Side-chain swaps in a minibinder against acyl carrier protein

The target was acyl carrier protein from Bacillales.

Target sequence: MAYKIFKEGDWMNIEDIESKLREIMSKTVELEVSIYNVEKEKNLFSIGMDSMDCIKVIVAIENEFQIEFDDGDIVEHFESLQSISKYVVTKKNI

Starting binder sequence: SSEEERLRARAKEILARIFDYFEKKGGGPATRELREKFIEVVRDVEDVDFAAKVLLRVFRMEDLDVPVTREELKEVIRVVRAQQ

All structures and binding outcomes here came from predictions of the interface, with no experiment behind them.

The first step swapped K to Q at binder position 53, in helix 3, where the lysine hydrogen-bonded to target N63. This swap was expected to raise affinity for the target. Q53 kept the hydrogen bond and also packed against target V59, while binder V45 picked up a contact with target K56. The shorter, neutral side chain probably fitted more snugly. This design became the incumbent, the best so far and the base for further swaps.

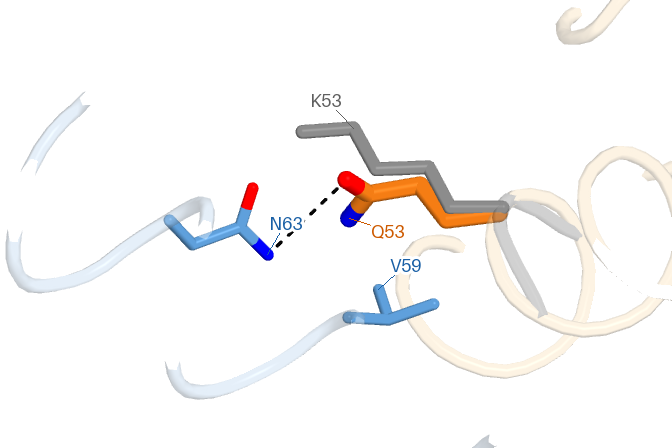
K to Q at position 53 beside target V59 and N63, with the old side chain gray, the new one orange and target residues blue. Only one of the repeated predictions is pictured each time, with dashes for its possible hydrogen bonds; the text counts only contacts that most of the models share.

Step two swapped Q to Y at position 53 and V to Q at position 54. Q53 had touched target V59 and N63, and V54 had rested against target K56 and V59. When the pair was introduced into the incumbent, predicted binding was greatly weakened. No reliable bound pose emerged. A bulky ring at 53 or a polar amide in the nonpolar contact at 54 could each have been responsible.

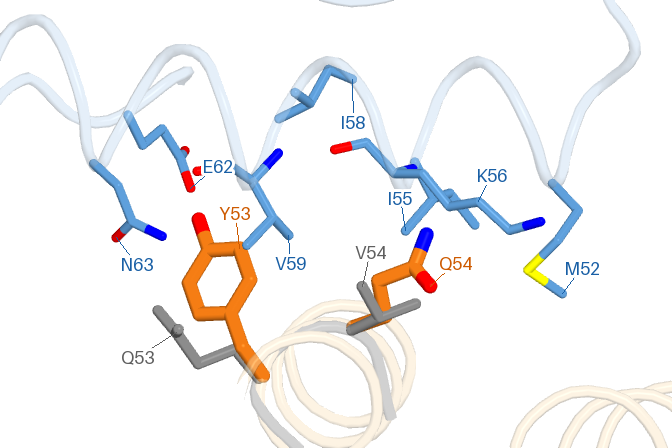
Q to Y at 53 and V to Q at 54, overlaid on the earlier pose near target residues including K56, V59 and N63.

Step three swapped P to E at position 29, a helix 2 site with no steady target contact. The swap was expected to leave the complex essentially unchanged. The glutamate found no partner either, which likely explained the indifference, and the incumbent kept its proline.

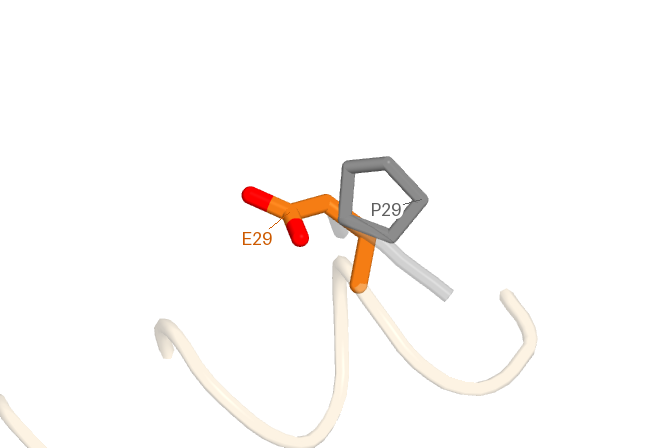
P to E at position 29, with no target residue close enough to draw.

Step four combined Q to E at position 53 with L to I at position 64. Q53 had contacted target V59 and N63, while L64 sat in a loop without a lasting contact. With these swaps, modelled binding came out far weaker than for the incumbent. E53 still hydrogen-bonded to target N63 but lost the V59 packing, and I64 stayed unengaged. A negative charge may have been unwelcome near acidic target E62, though the loop swap could also have contributed.

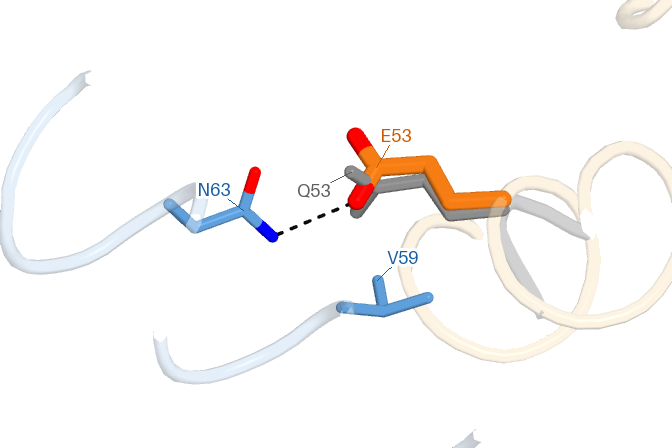
Q to E at position 53, with target V59 and N63.

Step five swapped F to D at position 50 in helix 3, where the ring lay against target T28, K56, V59 and A60. Following this swap, the complex showed severely impaired binding in the prediction. The binder could not be placed with confidence. A small, charged aspartate presumably could not cover the largely nonpolar surface under the ring.

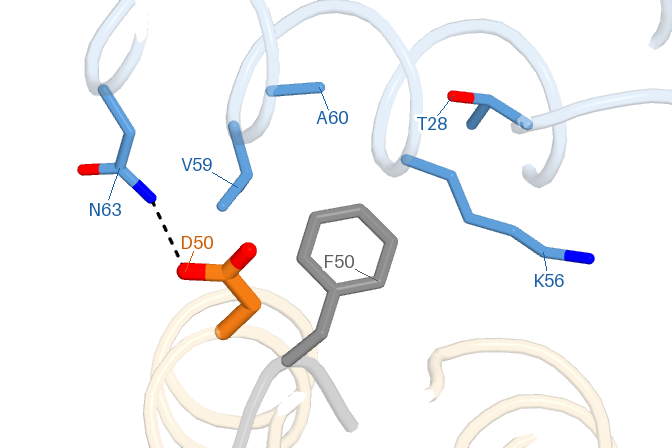
F to D at position 50, with target T28, K56, V59, A60 and N63.

Step six swapped K to F at position 37 in helix 2 and R to N at position 60 in helix 3. K37 had leaned on target M52, and R60 had formed salt bridges with target E68 and D71. The pair was expected to lower affinity sharply. F37 touched target M52 and I55, but N60 held nothing, and binder V45, R57 and V58 lost packing on target K56, I55 and M52, respectively. The missing salt bridges plausibly outweighed anything the ring added, although the ring itself may have disturbed the fit.

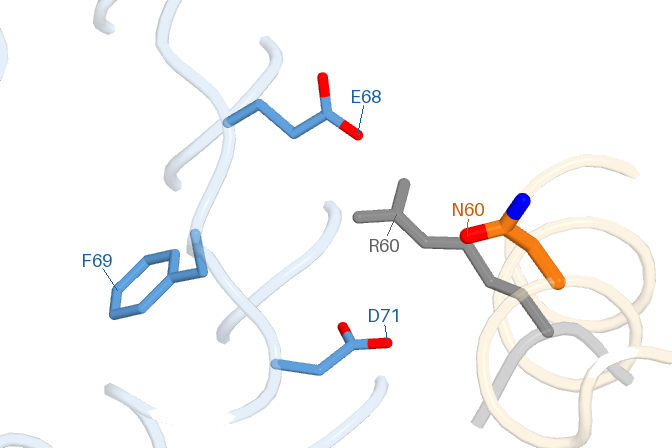
R to N at position 60, with target E68, F69 and D71.

Step seven swapped D to A at position 44 in helix 2 and R to T at position 60. D44 had only grazed target K56, whereas R60 had bridged target E68 and D71. When both went into the incumbent, computed binding was weakened. T60 scarcely reached target D71. Binder R57 gained packing on target E62 but lost it on I55, and binder V58 and M61 slipped off target M52 and I74, respectively. Threonine seemed to lack the reach and charge that the acidic patch called for.

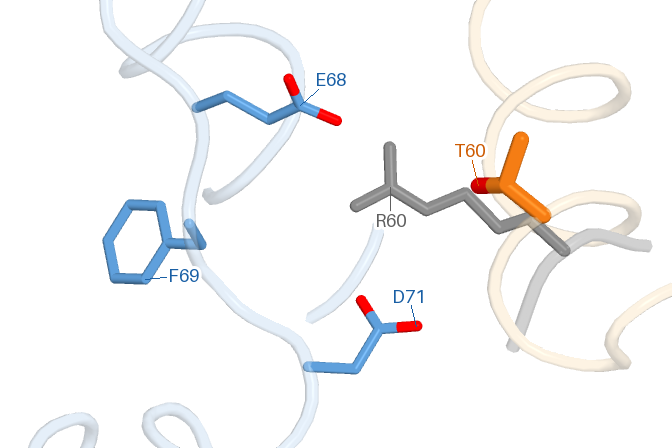
R to T at position 60, with target E68, F69 and D71.

Step eight swapped M to I at position 61 in helix 3 and R to K at position 81 in helix 4. M61 had packed against target I55 and I74, and R81 had no steady partner on the target. Together the swaps were expected to strengthen the complex, and both entered the incumbent. I61 touched only target I55, and K81 remained free. The contacts did not explain the gain, though a stiffer, branched side chain might have suited that hydrophobic spot.

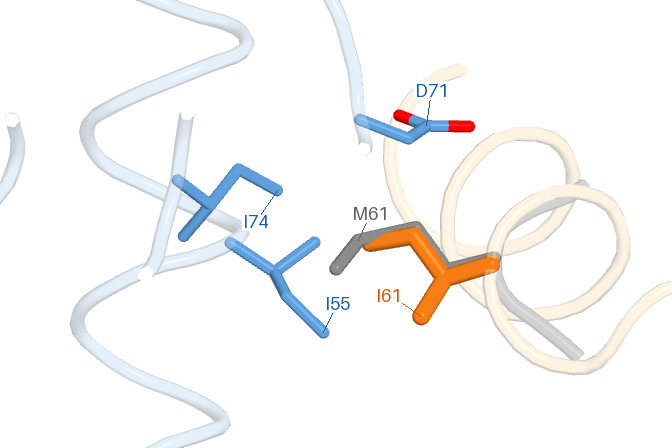
M to I at position 61, with target I55, D71 and I74.

Step nine swapped E to I at binder position 62, a helix 3 residue without a steady target contact. With this swap, predicted binding came out weaker than for the incumbent. I62 made no contact either, so any cause was probably indirect, such as an effect on the helix.

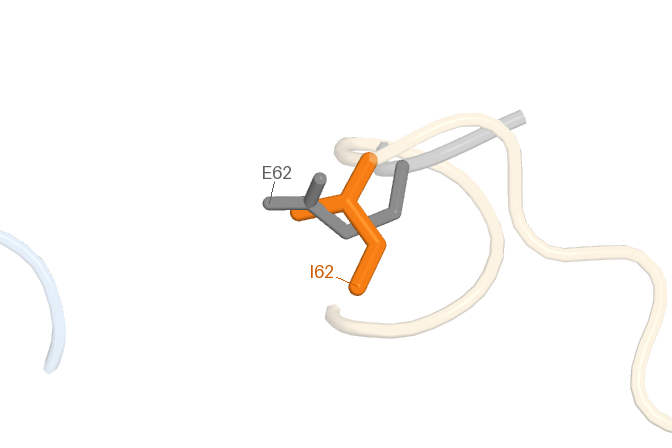
E to I at binder position 62, with no target residue within drawing range.

Step ten swapped V to I at position 58 in helix 3 and R to L at position 60. V58 had sat against target M52 and I55, and R60 had paired with target E68 and D71. Following these swaps, the modelled complex showed impaired binding. Binder I58 kept the same partners and binder E40 gained packing on target M52, but L60 lost the salt bridges. As with asparagine and threonine, losing the arginine was the likely cost, although it was never swapped alone.

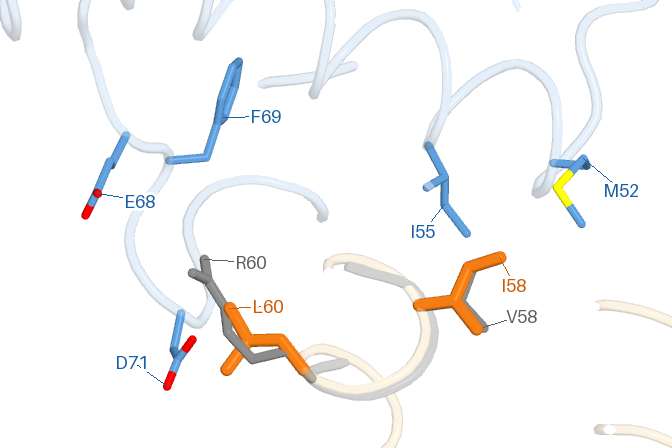
V to I at 58 and R to L at 60, with target M52, I55, E68, F69 and D71.

Step eleven swapped L to V at position 73 in helix 4, which had no stable contact with the target. This was expected to lower affinity. V73 was equally uninvolved, so the contacts gave no explanation. A smaller side chain may have loosened the binder's own packing.

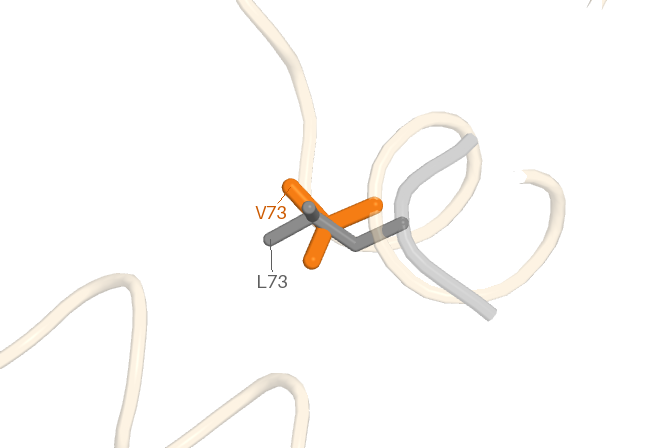
L to V at position 73, with no target residue near enough to show.

Step twelve swapped K to E at position 12 in helix 1 and V to F at position 58. K12 had no steady target contact, and V58 had touched target M52 and I55. When the two were introduced, predicted binding was improved, and both joined the incumbent. E12 stayed off the interface, F58 packed on the same two residues, and binder I61 now reached target I74. The larger ring probably filled the hydrophobic patch better, though a contribution from E12 could not be excluded. The gain came despite binder E40 moving close to the like-charged target D50.

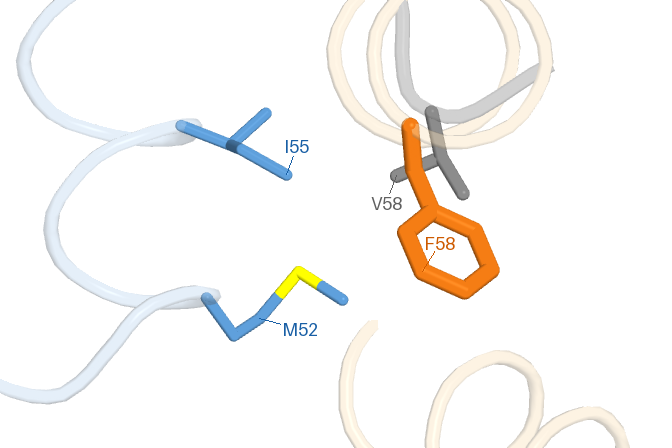
V to F at position 58, with target M52 and I55.

Step thirteen swapped F to H at position 50, where the ring covered target K56, V59 and A60. The swap was expected to weaken the complex greatly. H50 touched target V59 and hydrogen-bonded to the backbone of target K56, and binder D44 gained a salt bridge to that lysine. However, the ring's packing on K56 and A60 was gone, and binder I61 left target I74. New polar contacts apparently could not replace hydrophobic coverage.

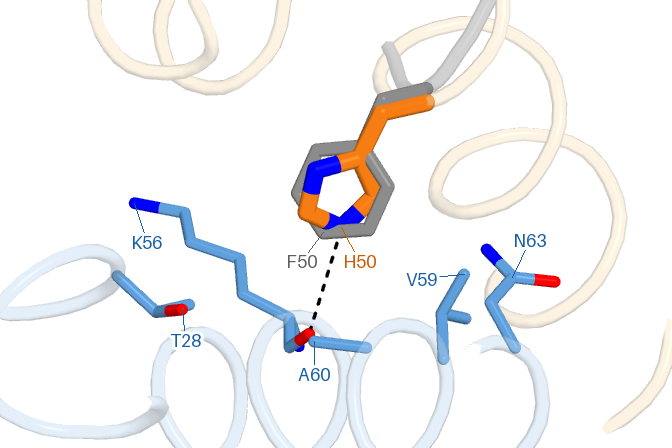
F to H at position 50, with target T28, K56, V59, A60 and N63.

Step fourteen swapped I to W at position 61, which had nestled against target I55 and I74. With tryptophan, computed binding came out far weaker than for the incumbent. W61 made no steady contact, binder R57 lost its salt bridge to target D71, and binder V45 left target K56. Binder E40 also moved away from target D50. The indole was probably too large for the site and shifted the binder.

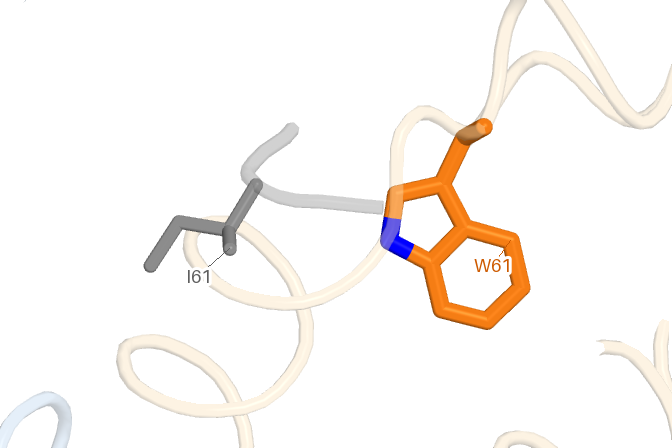
I to W at position 61, with the old binder laid onto the new pose and no target residue close enough to draw.

Step fifteen swapped D to I at position 44 and F to A at position 50. D44 had brushed target K56, and F50 had packed against target K56, V59 and A60. Following these swaps, the complex showed badly impaired predicted binding. No trustworthy pose was found. Removing the ring was the likelier cause, given the other results at position 50.

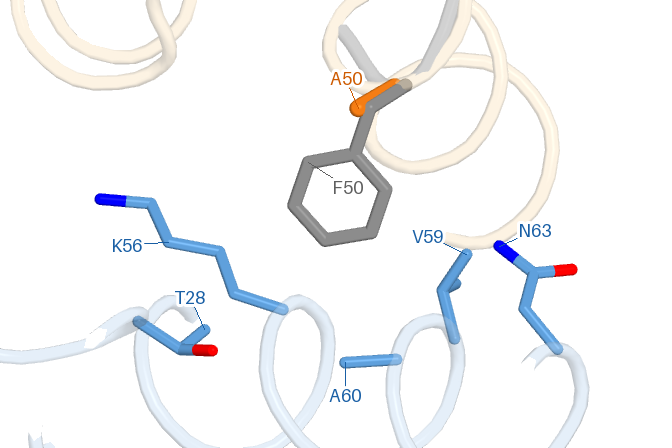
F to A at position 50, overlaid on the earlier pose with target T28, K56, V59, A60 and N63.

Step sixteen swapped F to R at position 50 and F to H at position 58. F50 had covered target K56, V59 and A60, and F58 had covered target M52 and I55. The pair was expected to lower affinity drastically. The prediction settled on no confident arrangement, plausibly because two hydrophobic contacts had turned polar at once.

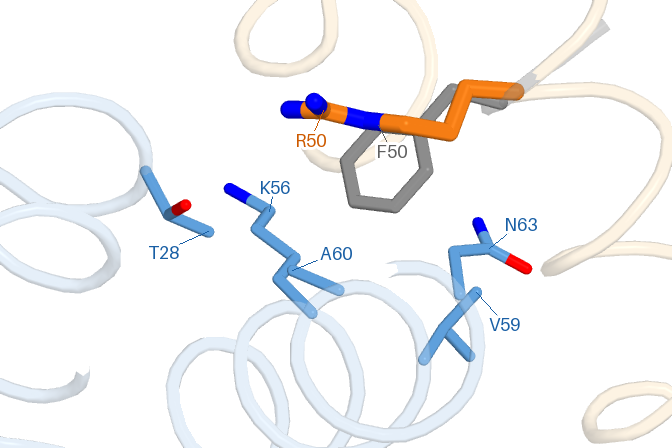
F to R at position 50, overlaid on the earlier pose with target T28, K56, V59, A60 and N63.

The best design overall was the incumbent from step twelve, carrying K to E at 12, K to Q at 53, V to F at 58, M to I at 61 and R to K at 81. It had a confidently modelled interface and was predicted to bind far better than the start.

Final binder sequence: SSEEERLRARAEEILARIFDYFEKKGGGPATRELREKFIEVVRDVEDVDFAAQVLLRFFRIEDLDVPVTREELKEVIRVVKAQQ

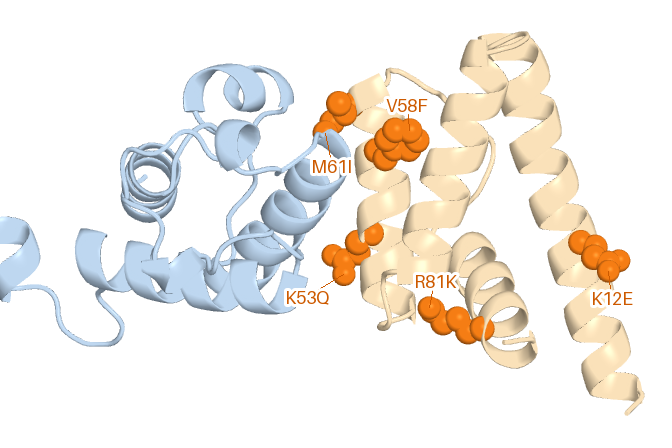
The whole final complex, with the target pale blue, the binder pale orange and side chains that differ from the start as orange spheres.

Against this target, the predictions favored a binder whose helix 3 combined hydrophobic packing with positive charge. They preferred phenylalanine at 50 over target K56, V59 and A60, with valine at 54 alongside, and neutral glutamine at 53 for target V59 and N63. Phenylalanine at 58 and isoleucine at 61 suited the patch of target M52, I55 and I74, though each arrived with a second swap. Binder R57 paired with target E62 and D71, and binder R60 with target E68 and D71, while binder K37, E40, V41 and V45 added flanking packing. The predictions disfavored small or polar residues at 50, tryptophan at 61, and variants that dropped R60 or put glutamate or tyrosine at 53. They also favored keeping binder E62 and L73, even though neither made a steady contact with the target.